# Changing a minibinder against a DNA repair methyltransferase

The target was methylated-DNA--[protein]-cysteine S-methyltransferase from Actinomycetota.

Target sequence: MIEVAAVDSPVSLLWVAHDEGTIVASTLAGSTHSPTFTPYLDLPLAEKPPTGLVKAIAQAFTHKGTSGLPFDHRIGTDFQRLVWKNCALIPFGETRTYQELAHAIGRPKATRAVGTALGANPFLVLIPCHRVLRADGSLGGFAAGLEAKARLLACEKASTS

Starting minibinder: MSELEKLKKMLRILEGLDEMGKILKKPQHFWVYSDGEYKHFTEEEVKRLIKEVKKLVKEEEKR

Computed backbone of the complex, before any changes:
Amino acid sequence: MIEVAAVDSPVSLLWVAHDEGTIVASTLAGSTHSPTFTPYLDLPLAEKPPTGLVKAIAQAFTHKGTSGLPFDHRIGTDFQRLVWKNCALIPFGETRTYQELAHAIGRPKATRAVGTALGANPFLVLIPCHRVLRADGSLGGFAAGLEAKARLLACEKASTS
Amino acid sequence: MSELEKLKKMLRILEGLDEMGKILKKPQHFWVYSDGEYKHFTEEEVKRLIKEVKKLVKEEEKR
Repeated sequence: MIEVAAVDSPVSLLWVAHDEGTIVASTLAGSTHSPTFTPYLDLPLAEKPPTGLVKAIAQAFTHKGTSGLPFDHRIGTDFQRLVWKNCALIPFGETRTYQELAHAIGRPKATRAVGTALGANPFLVLIPCHRVLRADGSLGGFAAGLEAKARLLACEKASTS
Repeated sequence: MSELEKLKKMLRILEGLDEMGKILKKPQHFWVYSDGEYKHFTEEEVKRLIKEVKKLVKEEEKR
């Protein structure tokens, strides 16, 4: 049974679709048009979400990061999951380039494919694709828009200073 | 945290709940996890509190 949890984030309210504590998608308020979250918009909000889930999500906005979150490991192609796993290792307050992430997964020439896989990320914010930048420091892309990406990065930087 | 930052945070949460209530097209109640605790709102409470918190934000910005 899939339900939607609401958890605070530094930018806007985070909506998390979960199947009894296993995360299947997430999105930010104001970006509910994300294709990856659209299937979950009609789901019930009636239940208090599991404490373990919401505490783990809240810790994602601290130095602990998101690599330990209970994502549904069946979502995505093998390549997408490899990209997302390595993206989830980027610590709160840090950034990587698309090329650095391509190197980390053993595919140093696959920078464009990495970007495409990050664009398909169904776990917005929780898999922190906002922490991945172009080599020149420019933002690149983000499913919730570049203003939200910049705000997420600014909030993380302020929290680590 | 400043009072203004606390108020803006609450407004951000309430506006997110209001948006989702419009999308779901059903009477709703909401559980939100924030600041280490659960908070509960009915749809009517969200609409009322948005108006109240916006007023408080404006008052705090004038100080």

All structures and shifts in binding described here were computed, and none was checked by experiment.

## Design 1: R12->G/E19->R

In the binder's first helix, R12 formed a salt bridge with target D8, hydrogen-bonded to the backbone of S9 and lay against S12. Binder E19 rested on target G30. Replacing both was predicted to weaken binding greatly, and no reliable pose emerged. Losing the arginine or reversing the charge at 19 could each have been responsible.

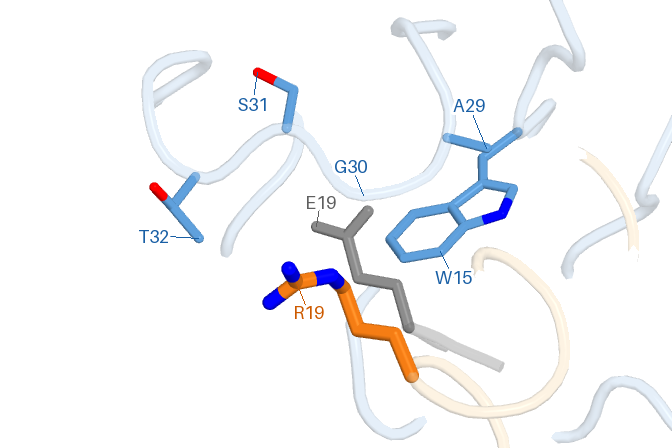
E19->R near target W15, A29, G30 and T32, with the old side chain gray, the new one orange and target residues blue. These views use one predicted model apiece and draw its polar contacts as dashes; the text goes by what most predictions agree on, which may be fewer bonds.

## Design 2: K6->R

Binder K6, earlier in that helix, had no consistent contact with the target. Arginine was predicted to leave binding essentially unchanged. It too stayed clear of the target while preserving the charge, and the starting design remained the incumbent.

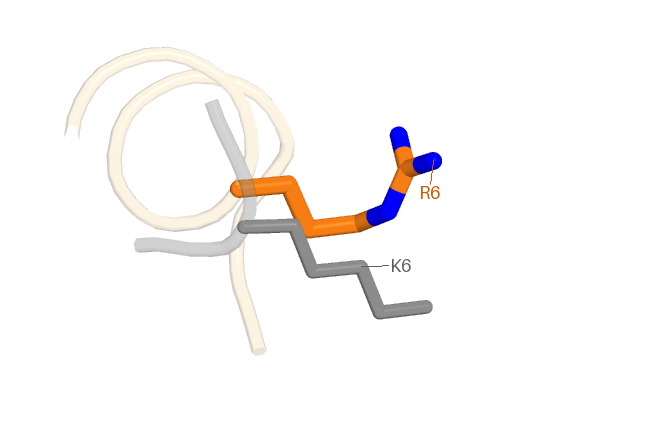
K6->R, with no target residue near enough to draw.

## Design 3: I13->H/W31->Q

The binder's helical I13 touched target D8, while W31, in its first strand, lay along target E47 and K48. The prediction was a sharp weakening of binding, with no dependable placement. Both changes exchanged nonpolar surface for polar groups, but their effects could not be separated.

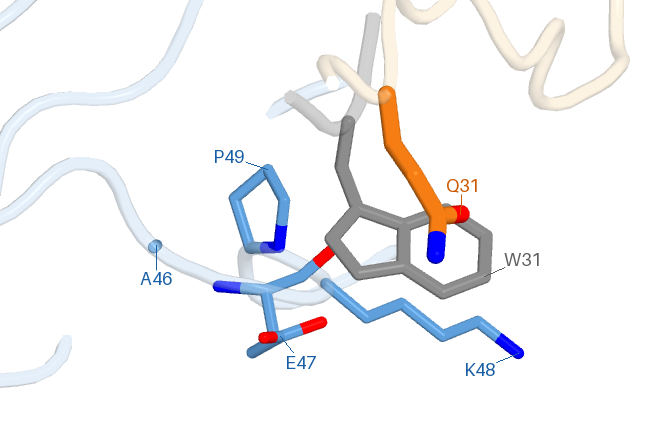
W31->Q beside target A46, E47, K48 and P49.

## Design 4: Y33->E/Y38->W

Binder Y33 made backbone hydrogen bonds with target A6 and D8, and its ring met V54, K55 and A58 of a target helix. Y38, on the binder's second strand, contacted target K48, P49 and V54 and hydrogen-bonded to P49 and T51. Together the changes were predicted to impair binding severely, leaving the pose uncertain. Glutamate probably suited the largely nonpolar patch poorly, and tryptophan lacked tyrosine's hydroxyl.

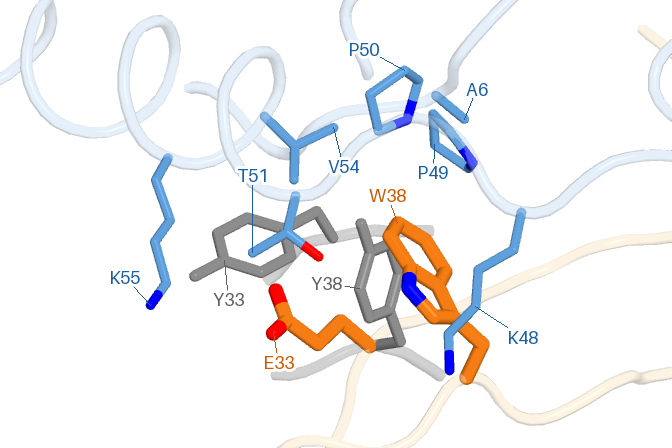
Y33->E/Y38->W laid onto the incumbent's pose, near target A6, P49, T51, V54 and K55.

## Design 5: Y33->V

Here the binder's Y33, with its ring against the target helix, was replaced alone. Valine was predicted to weaken binding. It kept the backbone bonds and touched target P49 and V54, but no longer reached K55 or A58. A new contact between binder K25 and target D42 apparently could not offset the smaller side chain.

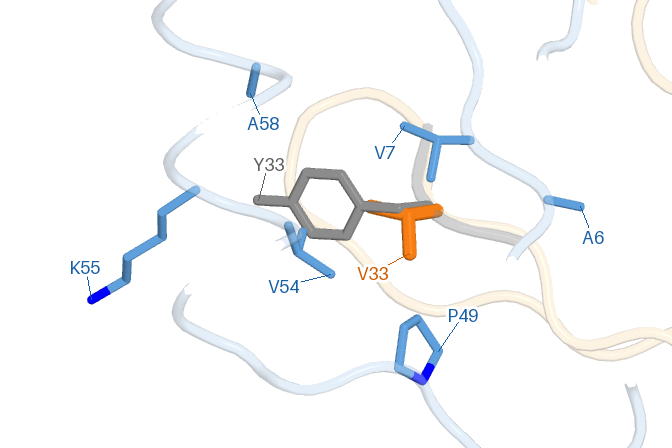
Y33->V among target A6, P49, V54, K55 and A58.

## Design 6: L17->D/E19->L/W31->Y

Binder L17 sat against target L13, E19 against target G30, and W31 along target E47 and K48. This combination was predicted to weaken binding drastically and gave no trustworthy pose. Placing aspartate against a leucine was a plausible cost, though the other changes may have contributed.

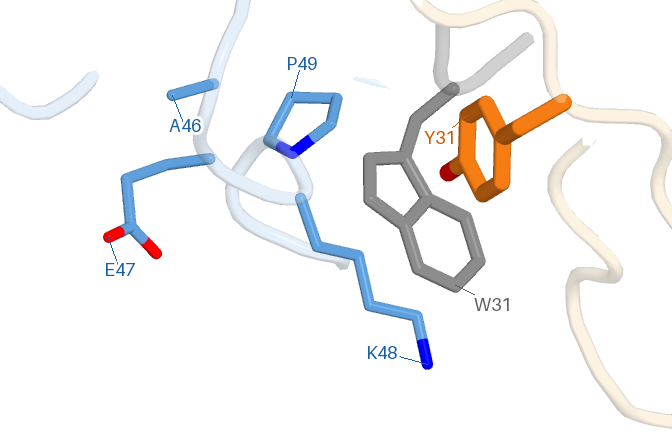
W31->Y laid onto the incumbent's pose, beside target E47 and K48.

## Design 7: V32->Y

V32, in the binder's first strand, only grazed target A6, D8 and L13. Tyrosine was predicted to impair binding heavily, and the binder could not be placed with confidence. The ring may have been too bulky for the space, a reminder that light contact need not mean spare room.

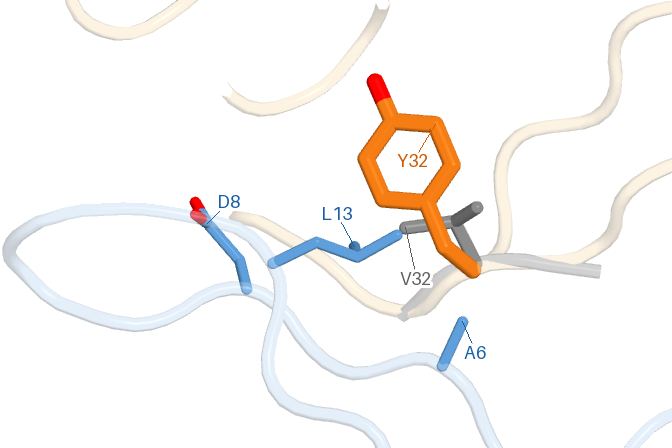
V32->Y near target A6, D8 and L13.

## Design 8: R12->M/S34->V

Binder R12 and the strand residue S34 both made polar contacts with target D8, and R12 also bonded to the S9 backbone. A large weakening of binding was predicted. Methionine only touched target S12, while valine met D8 without a hydrogen bond. The aspartate was probably left covered by groups unable to satisfy its charge.

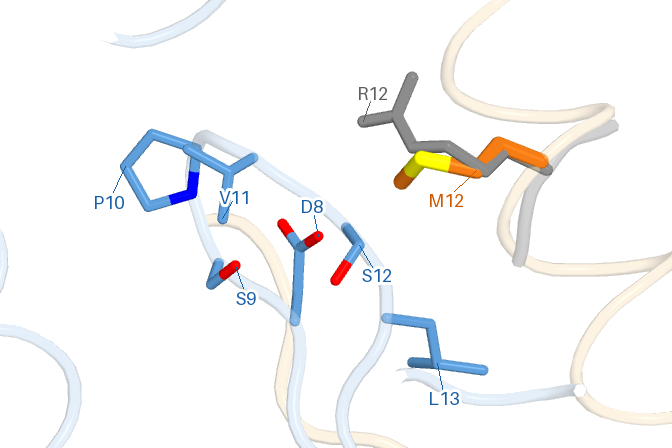
R12->M beside the target loop from D8 to L13.

## Design 9: I13->L

Binder I13, which rested on target D8, was exchanged for its isomer. Predicted binding hardly moved, and the incumbent stayed. Leucine kept that contact, suggesting that either shape fitted. Binder K9 lost its salt bridge to target D8 and binder Y33 its contact with target K55, so neither seemed essential.

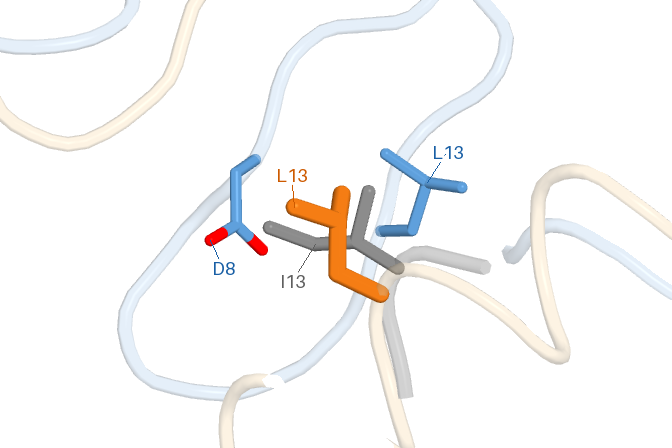
I13->L near target D8 and L13.

## Design 10: G21->A

G21 lay within the binder's first helix and made no lasting target contact. Alanine was predicted to strengthen binding, and this design became the incumbent. A21 did not engage the target either, but binder R12, E19 and M20 gained contacts with target P10, A29 and L41, respectively. Alanine favors helices more than glycine does, so it may have steadied the helix carrying those residues.

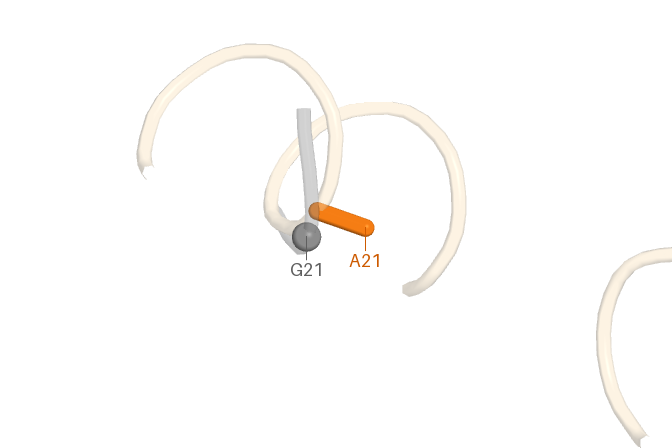
G21->A, with no target residue close enough to show.

## Design 11: R12->K

In the new incumbent, binder R12 hydrogen-bonded to the target's S9 backbone and lay along P10, V11 and S12. Lysine was predicted to weaken binding sharply. It held no stable contact, and the helix shifted its other contacts, with binder I13 leaving target L13 and binder L17 leaving target W15. Positive charge alone was evidently insufficient: the loop seemed to need arginine's reach and its flat, hydrogen-bonding guanidinium group.

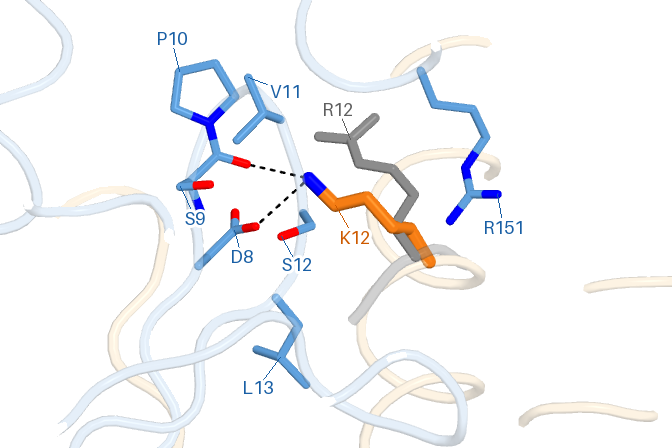
R12->K near target D8, S9, P10, V11 and S12.

## Design 12: R12->M/H29->S/S34->V

Binder R12 engaged the target's S9 loop, H29 in the first strand brushed target L45 and A46, and S34 hydrogen-bonded to target D8. These changes were predicted to impair binding greatly. M12 touched only target S12, S29 skimmed L45, and V34 lost the bond to D8. Binder E19 also lost a hydrogen bond to target T32. As in design 8, removing polar partners from the D8 loop was the likely cause.

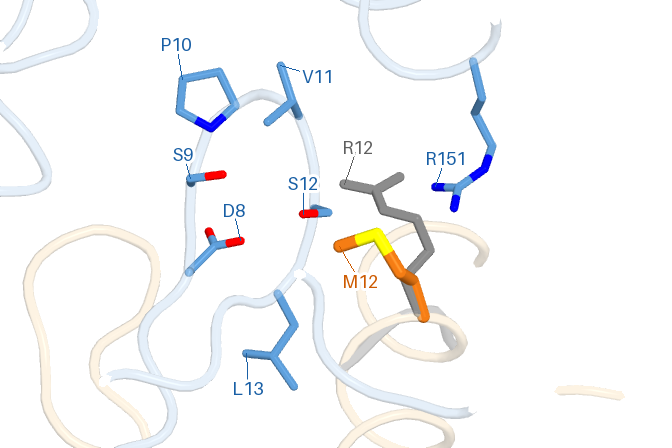
R12->M alongside target D8, S9, P10 and S12.

## Design 13: L24->R/K26->R/H29->S

L24, late in the binder's first helix, rested on target L45. Binder K26, in the following loop, had no regular partner, and H29 only brushed target L45 and A46. The trio was predicted to improve binding and became the incumbent. R24 hydrogen-bonded to the backbones of target L41 and L43 while lying against D42 and L45. R26 bonded to the D42 backbone, and S29 remained peripheral. Exposed loop carbonyls and a nearby aspartate plausibly suited arginine, although no single change could be credited.

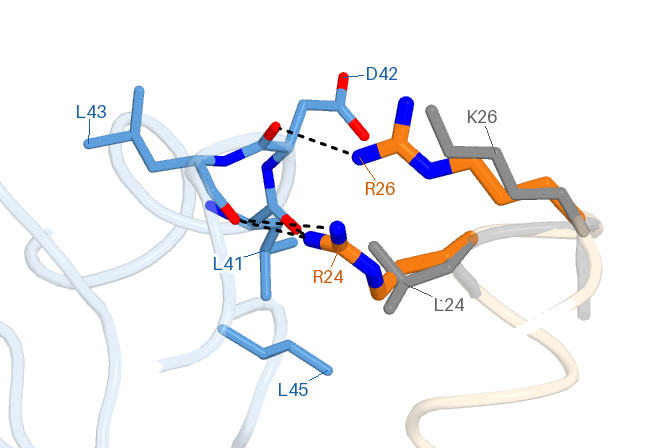
L24->R/K26->R beside target L41, D42, L43 and L45.

## Design 14: M20->I

The binder's helical M20 touched both target W15 and L41. With isoleucine, binding was predicted to weaken. I20 reached only W15, and binder F30 lost its own contact with that tryptophan, although binder W31 gained a bond to the target's A46 backbone. Methionine's longer, flexible chain probably spanned this hydrophobic patch better.

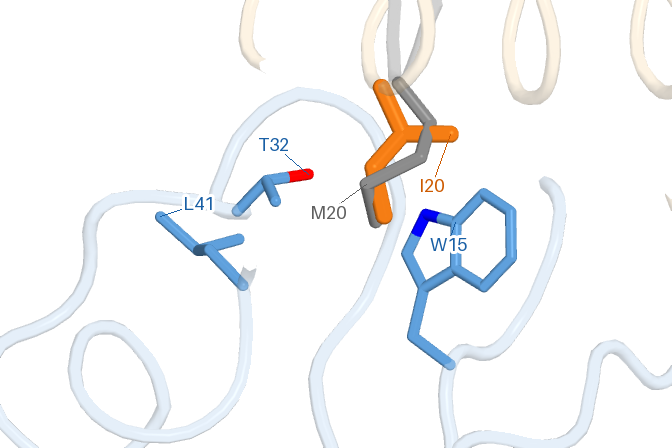
M20->I near target W15, T32 and L41.

## Design 15: Y33->F

Besides its backbone bonds, binder Y33 now contacted target V7, V54, K55 and A58. Removing its hydroxyl was predicted to make little difference to binding, and the incumbent was retained. Phenylalanine lost V7 but kept the backbone bonds and the helix contacts. Set beside the valine result, this suggested that the ring mattered more than the hydroxyl.

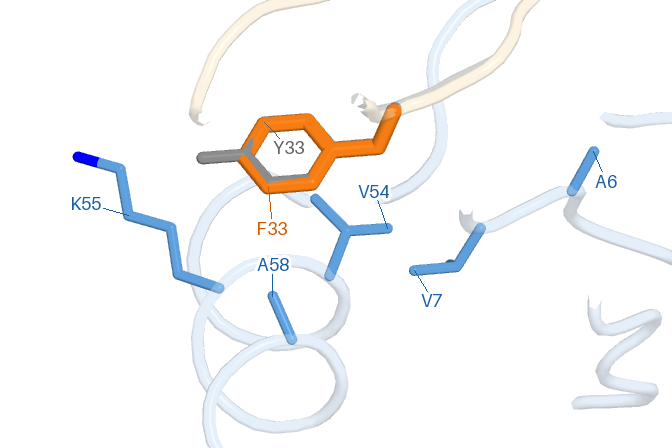
Y33->F among target A6, V7, V54, K55 and A58.

## Design 16: R12->H/I23->L/S34->E

Binder R12 paired with target D8 and followed the adjoining loop, I23 in the same helix touched target T32, H33 and L41, and S34 bonded to D8. Binding was predicted to weaken severely, and no convincing pose was found. Histidine lacked arginine's reach and glutamate could have repelled D8, while the effect of leucine remained unknown.

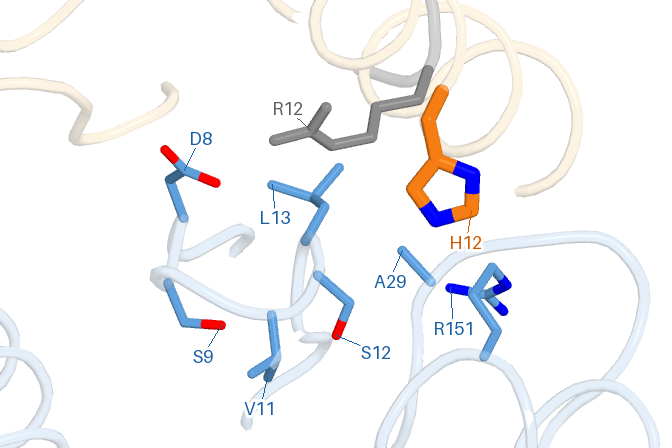
R12->H near target D8, S9, V11 and S12.

## Design 17: S29->W/Y33->Q

Binder S29 lightly touched target L45, while Y33 joined the target's strand and covered part of its helix. The pair was predicted to impair binding substantially. W29 found no stable partner, and Q33 only grazed target D8 and V54, without the backbone bonds. Contacts along the binder's first helix also shifted. Losing the ring probably loosened the strand pairing, though the added tryptophan may have shared the blame.

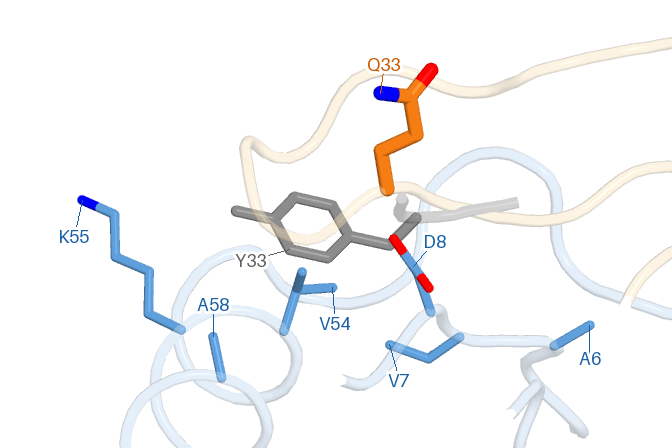
Y33->Q near target A6, D8, V54, K55 and A58.

## Design 18: Q28->E/E43->T

Q28, in the loop before the binder's first strand, skimmed target L45, and E43 in its second helix had no persistent target contact. These changes were predicted to strengthen binding, giving a new incumbent. E28 settled against L45, T43 stayed off the interface, and binder R26 lost its bond to the target's D42 backbone. Those contacts did not clearly explain the gain, and neither change was tested alone.

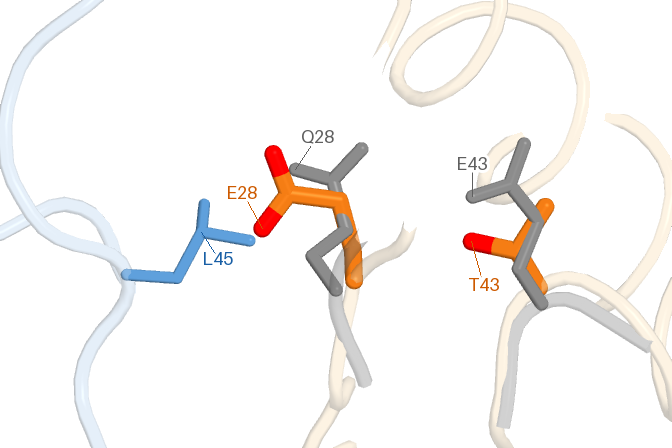
Q28->E/E43->T, with target L45 drawn.

## Design 19: E19->N

By now, binder E19 hydrogen-bonded to target T32 and the backbone of G30. Asparagine was predicted to weaken binding greatly, so the incumbent stood. N19 merely touched G30, and binder R12, I13 and I23 lost contacts with target P10, L13 and T32, respectively. The shorter, neutral side chain probably could not replace the carboxylate's hydrogen bonds.

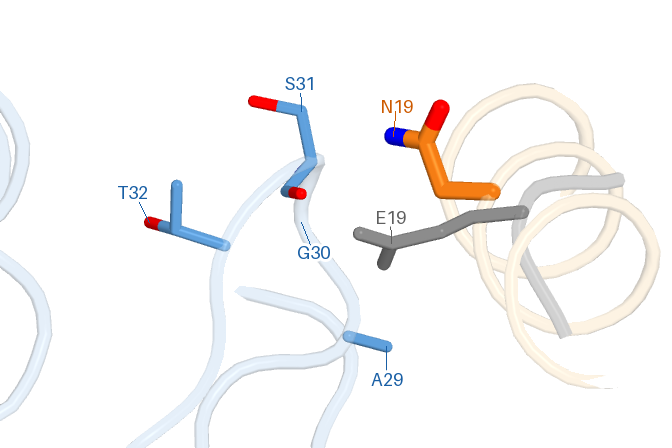
E19->N beside target A29, G30, S31 and T32.

## The final design

Design 18 was the best overall, carrying G21->A, L24->R, K26->R, Q28->E, H29->S and E43->T. It was predicted to bind far more strongly than the start, with a confidently modelled interface in which binder R26 formed a salt bridge with target D42.

Final sequence: MSELEKLKKMLRILEGLDEMAKIRKRPESFWVYSDGEYKHFTTEEVKRLIKEVKKLVKEEEKR

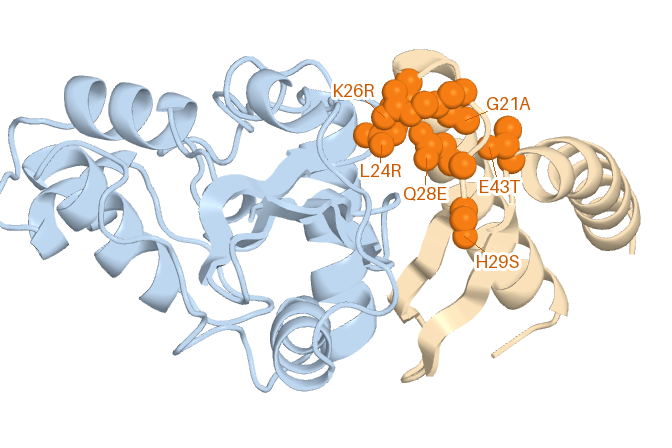
The final complex, with the target pale blue, the binder pale orange and side chains that differ from the start as orange spheres.

## What this target wants from a binder

The predictions favored arginine at binder position 12 for the target's D8–S12 loop and glutamate at 19 for target G30 and T32. Even lysine and asparagine, respectively, were poor substitutes. They also favored a strand paired with target A6 and D8, carrying tyrosine or phenylalanine at 33 against the target helix and a side chain as small as valine at 32.

Methionine was preferred to isoleucine at binder position 20, which joined L17 and F30 around target W15, while 13 accepted isoleucine or leucine. Alanine at 21 appeared to support the helix, and arginines at 24 and 26 suited the target's L41–L45 loop as part of a combined change. Binder L17, I23, W31, S34 and Y38 all held interface contacts in the final model, but were changed only in combinations, so their individual importance remained uncertain.

The predictions argued against removing polar partners from the target's loops, shortening the side chains at binder positions 12, 19, 20 and 33, and adding a bulky ring at 32.